Side-chain swaps in a minibinder against a lipoyl-binding domain

Our target was a bacterial lipoyl-binding domain-containing protein, with this sequence: MSTVDVKTEITGNVWKVLRQAGDTVEEDEPIVILESMKMEIPVVAPEAGTIAEILVQPEQTISEGSVVARLTV

The starting minibinder had this sequence: GELRRLKRELKEELARLREVLEEKGGKSVEVPVDPEDPESNVFIIEAGKVKALMYSILWAISQYPEEEAIEVAEWYIEQVRRAIEELRAQ

Every structure and every effect on binding described here was computed rather than measured.

The first variant carried F43L, on the binder's second strand, where the phenylalanine lay against the target's M37, M39 and I41. The swap was expected to leave binding about as it was. Leucine kept both methionines and let go of I41, which suggested that the aromatic ring added little. The starting design remained the incumbent, the design to beat.

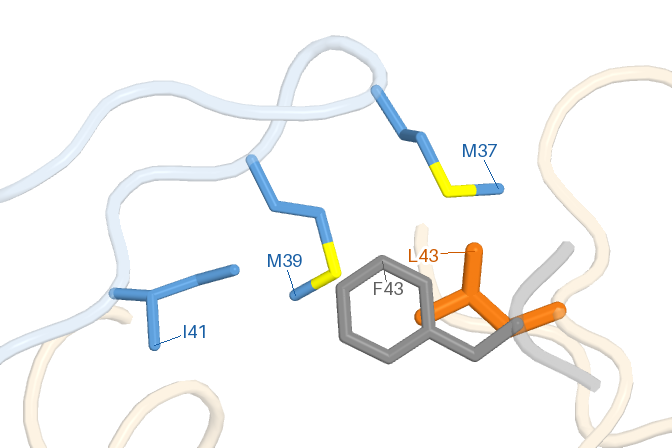
Binder swap F43L, with the old side chain in gray, the new one in orange and the target's M37, M39 and I41 in blue. Dashes in these pictures mark polar contacts in a single prediction; the text follows the consensus of the predictions, so the two can differ.

Next came K51H, on the binder's second helix, where the lysine only grazed the target's E9. In the prediction, K51H improved binding. Histidine rested against that loop glutamate and hydrogen-bonded to it, while binder F43 slipped off target I41. A compact ring probably held its hydrogen-bonding group in place better than a flexible lysine could. This variant became the incumbent.

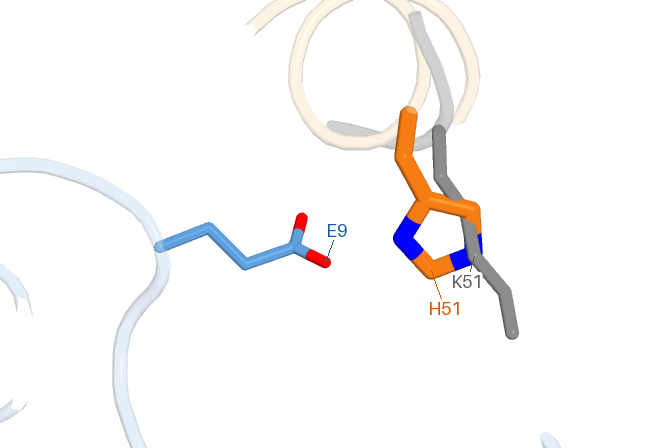
Binder swap K51H beside the target's E9.

Farther along that helix was W59F. The tryptophan spread across the target's L18, P30, I33, E40 and P42, and hydrogen-bonded to E40. This variant was predicted to associate far less readily than the incumbent, and was dropped. It yielded no reliable bound structure, so we had no new contacts to inspect. Phenylalanine is smaller and lacks the indole NH, and either difference may have mattered.

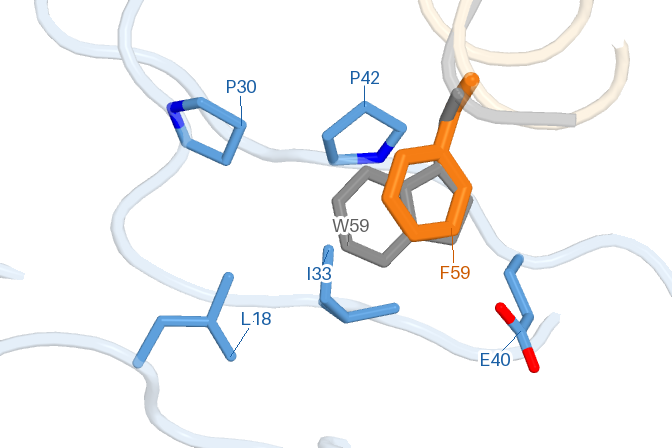
Binder swap W59F with the target's L18, P30, I33, E40 and P42.

Then came a pair, H51R+Y55K. Binder H51 had its hydrogen bond to target E9, while binder Y55 hydrogen-bonded to the target's D28 and leaned on D28, P42 and V44. Given both swaps, the binder was expected to bind worse, so neither was kept. Both new side chains formed salt bridges with E9, and K55 still touched P42 and V44 but left D28 behind. Crowding onto the same glutamate may have been a poor trade, though the blame could not be divided between the swaps.

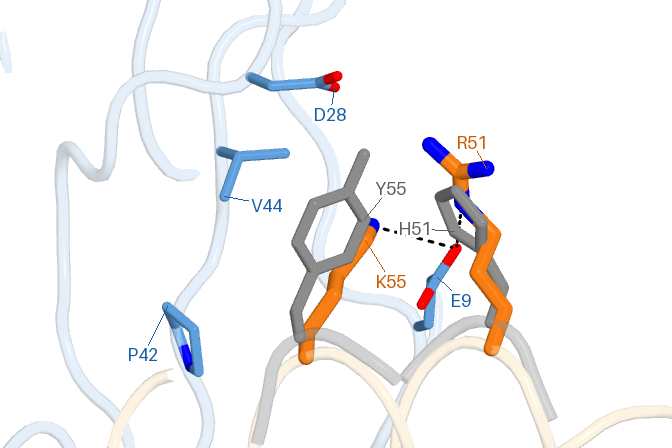
Binder swaps H51R+Y55K with the target's E9, D28, P42 and V44.

W59V put a short, branched side chain in place of the tryptophan that covered the target's largely nonpolar patch around P30 and I33. The substitution sharply reduced predicted affinity, and no trustworthy complex emerged. Valine presumably could not span the patch, and its side chain could offer target E40 no hydrogen bond. The tryptophan stayed.

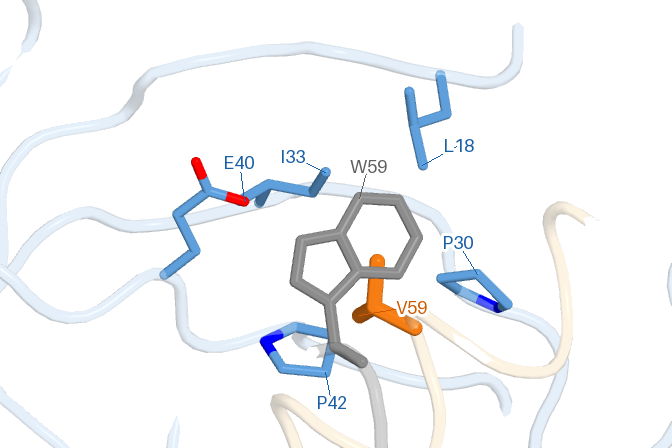
Binder swap W59V with the target's L18, P30, I33, E40 and P42.

Back on the binder's strand, F43S replaced a phenylalanine that by now touched only the target's M37. This swap was expected to improve binding. Serine hydrogen-bonded to the M37 backbone, and its neighbors shifted: binder K49 met target M37, and binder L53 and S56 met target M39. Meanwhile, K49 lost its salt bridge to target E64, and binder W59 lost its packing against target E40. A small polar residue plausibly let the methionines settle against the helix while adding a bond that neither phenylalanine nor leucine could supply. S43 joined H51 in the incumbent.

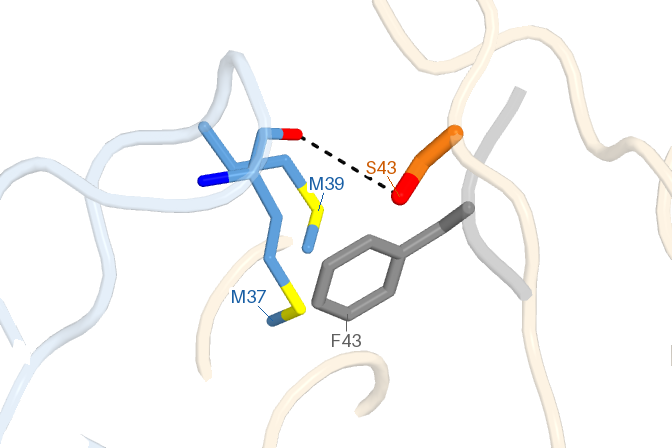
Binder swap F43S beside the target's M37 and M39.

A52Y enlarged a helix alanine that only brushed the target's E9, I10 and I41. In the model, it weakened binding greatly. Yet the tyrosine pressed against all of those and target M37, and hydrogen-bonded to both the side chain and backbone of E9. Binder H51 and Y55, however, lost their packing on target E9 and D28, respectively. The ring may have been too bulky for the space, and alanine was retained.

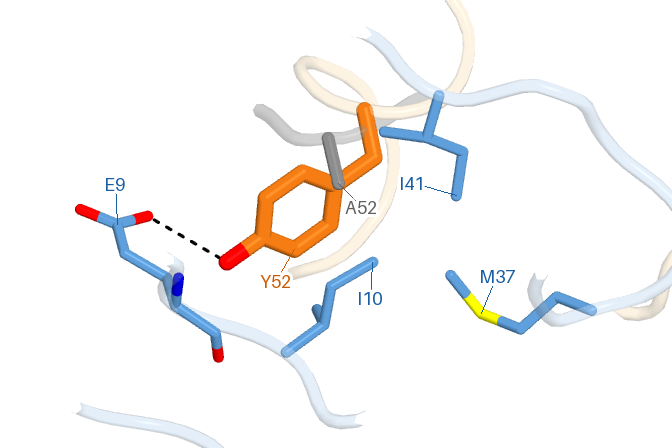
Binder swap A52Y with the target's E9, I10, M37 and I41.

One helical turn along, S56D changed a serine that sat against the target's M39 and I41 and hydrogen-bonded to the backbone of E40. The variant was predicted to associate much less readily than the incumbent and was set aside. It could not be placed on the target with confidence. Aspartate would likely have buried a charge near target E40 while removing a hydroxyl able to donate a hydrogen bond.

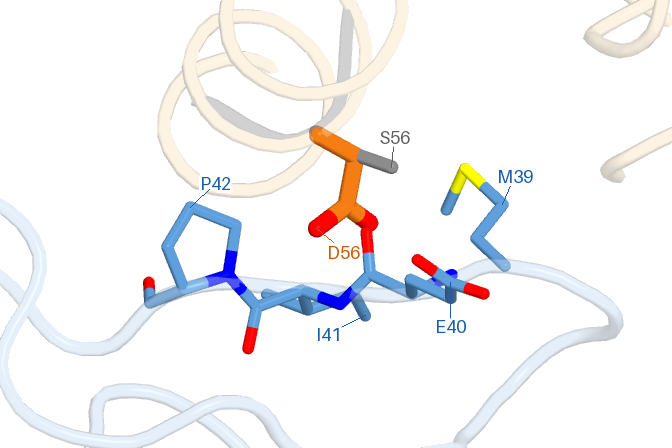
Binder swap S56D, laid onto the earlier design's pose, with the target's M39, E40, I41 and P42.

V33N took us to a binder loop, where the valine rested on the target's M39. With asparagine there, the binder was expected to bind worse. The new residue still touched M39 and added a hydrogen bond to the backbone of target K38, and binder S43 also reached M39. Perhaps that bond did not repay the cost of stripping water from an amide beside a methionine. Valine stayed.

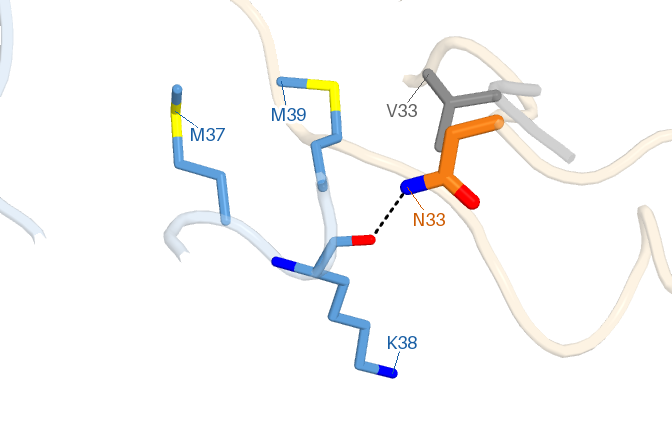
Binder swap V33N with the target's M37, K38 and M39.

Y55R+A60K changed two positions on the second helix. The tyrosine had engaged the target's D28, P42 and V44, while the alanine had no lasting contact with the target. Together, the substitutions enhanced predicted affinity. Arginine formed a salt bridge with D28 and kept P42 and V44, and binder A52 settled onto target I41. Binder K60 found no steady partner. The salt bridge may have helped, as may extra positive charge near an acidic surface, but neither swap was tested alone. Both entered the incumbent.

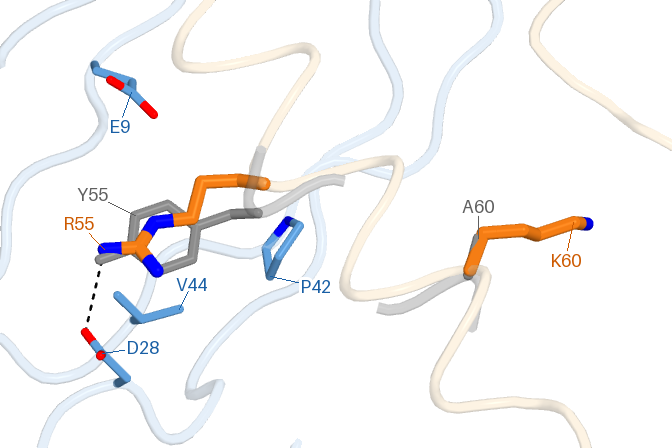
Binder swaps Y55R+A60K with the target's E9, D28, P42 and V44.

A52Y was then tried on this new background, where the alanine lay against the target's I41. It was expected to weaken binding severely. Tyrosine touched the target's E9, I10, M37 and I41, and target E40 gained packing from binder W59 and a salt bridge from binder K60. But binder H51 lost hold of E9, and binder R55 lost its bridge to target D28. Once more, bulk seemed to disturb the neighbors, and the incumbent stood.

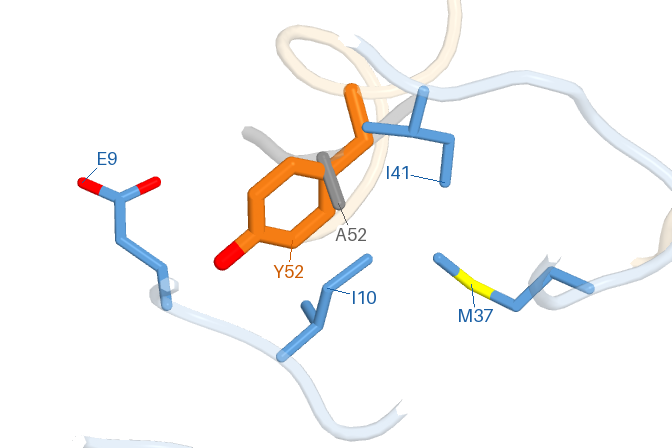
Binder swap A52Y among the target's E9, I10, M37 and I41.

H51Y+A52T replaced both the histidine bonded to target E9 and the alanine touching target I41. The pair weakened modelled binding and was not kept. Threonine held on to I41, but tyrosine made no persistent contact with the target. Losing E9 was a plausible cause, although the branched threonine could also have suited the helix poorly.

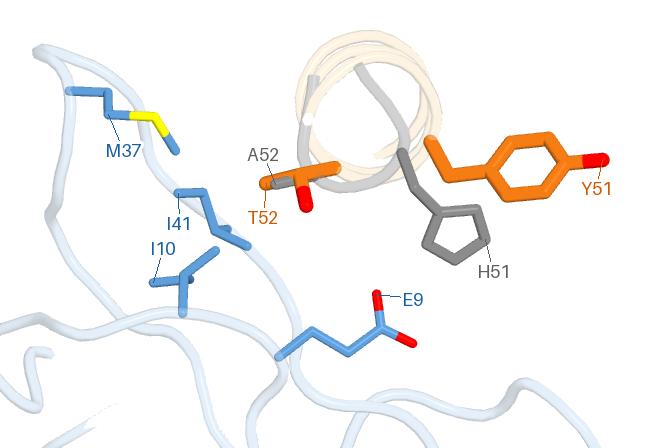
Binder swaps H51Y+A52T with the target's E9, I10, M37 and I41.

Next door, L53Y changed a leucine that leaned on the target's M39. This variant was computed to associate far less readily than the incumbent. Tyrosine touched the same methionine, so the contacts did not explain the drop. Leucine was retained.

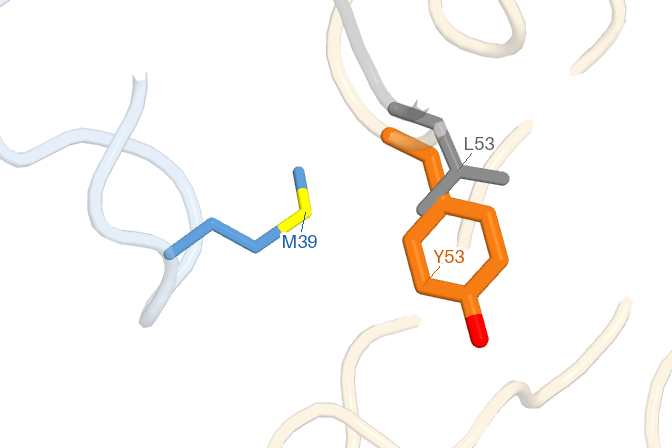
Binder swap L53Y beside the target's M39.

R55E reversed the charge of the arginine that bridged to the target's D28 and lay across P42 and V44. Given glutamate, the binder was predicted to bind far worse. Only the P42 contact survived at that position. Repulsion from D28, together with the shorter reach, was the likely reason, and arginine stayed.

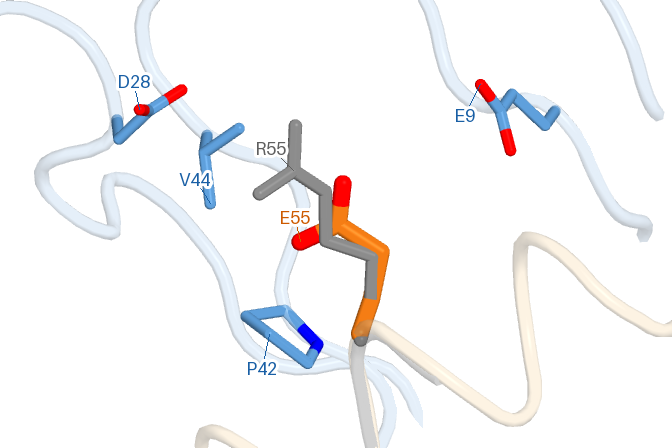
Binder swap R55E with the target's E9, D28, P42 and V44.

V33Y returned to the binder's loop valine and its contact with target M39. The substitution greatly reduced computed affinity and was discarded. Tyrosine kept M39 and hydrogen-bonded to the backbone of target E40, while binder S43 picked up M39. Those contacts did not account for the loss, though, as with asparagine, a polar group may have been unwelcome here.

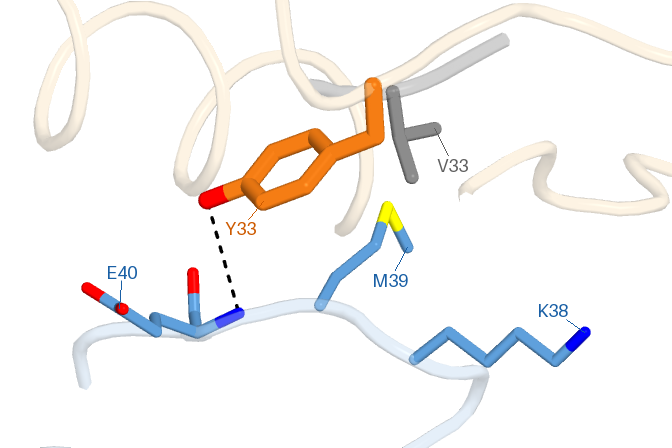
Binder swap V33Y with the target's K38, M39 and E40.

L53P put proline in place of the helix leucine that touched the target's M39. It was expected to weaken binding by a wide margin. Proline still met M39, but binder S43 lost its hydrogen bond to target M37, binder K49 left M37, and binder H51 lost its hydrogen bond to target E9. Lacking a backbone NH, proline probably distorted the helix and shifted its surroundings. The incumbent held.

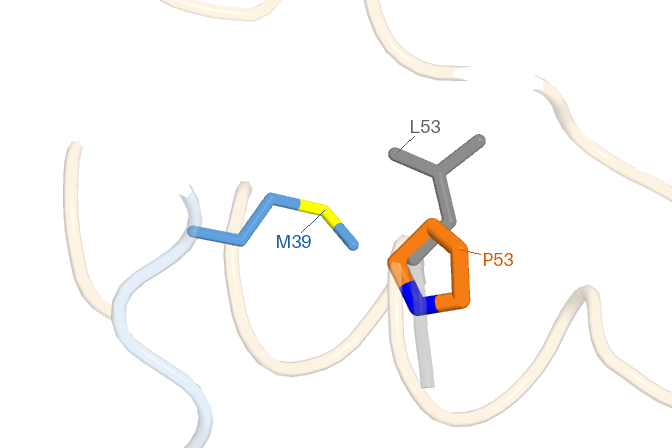
Binder swap L53P beside the target's M39.

The best design overall was therefore F43S+K51H+Y55R+A60K. It had a confidently modelled interface and was predicted to bind far better than the start.

Its sequence was: GELRRLKRELKEELARLREVLEEKGGKSVEVPVDPEDPESNVSIIEAGKVHALMRSILWKISQYPEEEAIEVAEWYIEQVRRAIEELRAQ

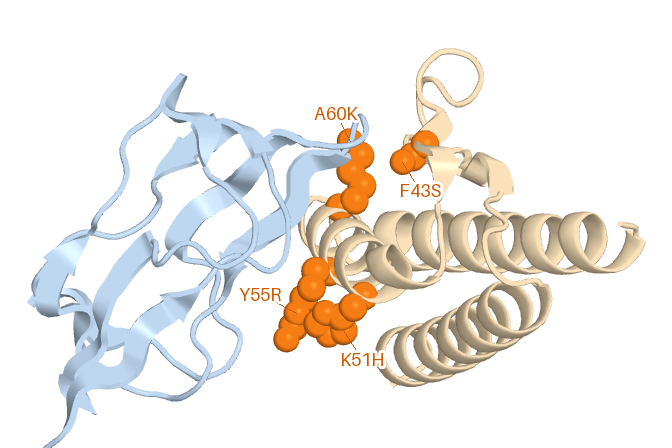
The whole final complex, with the target in pale blue, the binder in pale orange and the side chains that differ from the start as orange spheres.

So what did this target want from a binder? The predictions favored a helix with tryptophan at 59, covering the target's L18, P30, I33 and P42 and hydrogen-bonding to E40. They favored small residues facing target I41, alanine at binder position 52 and serine at 56, and aliphatic ones against target M39, valine at binder position 33 and leucine at 53. Around that core, they preferred well-placed polar partners: binder S43 for the backbone of target M37, binder H51 for target E9, and binder R55, introduced together with K60, for target D28.

They disfavored shrinking the binder's tryptophan, placing tyrosine at 33, 52 or 53 or asparagine at 33, adding negative charge at 55 or 56, and putting proline at 53 in the helix. Extra contacts alone were no promise of better predicted binding, especially when they came at the expense of those the neighboring residues already made.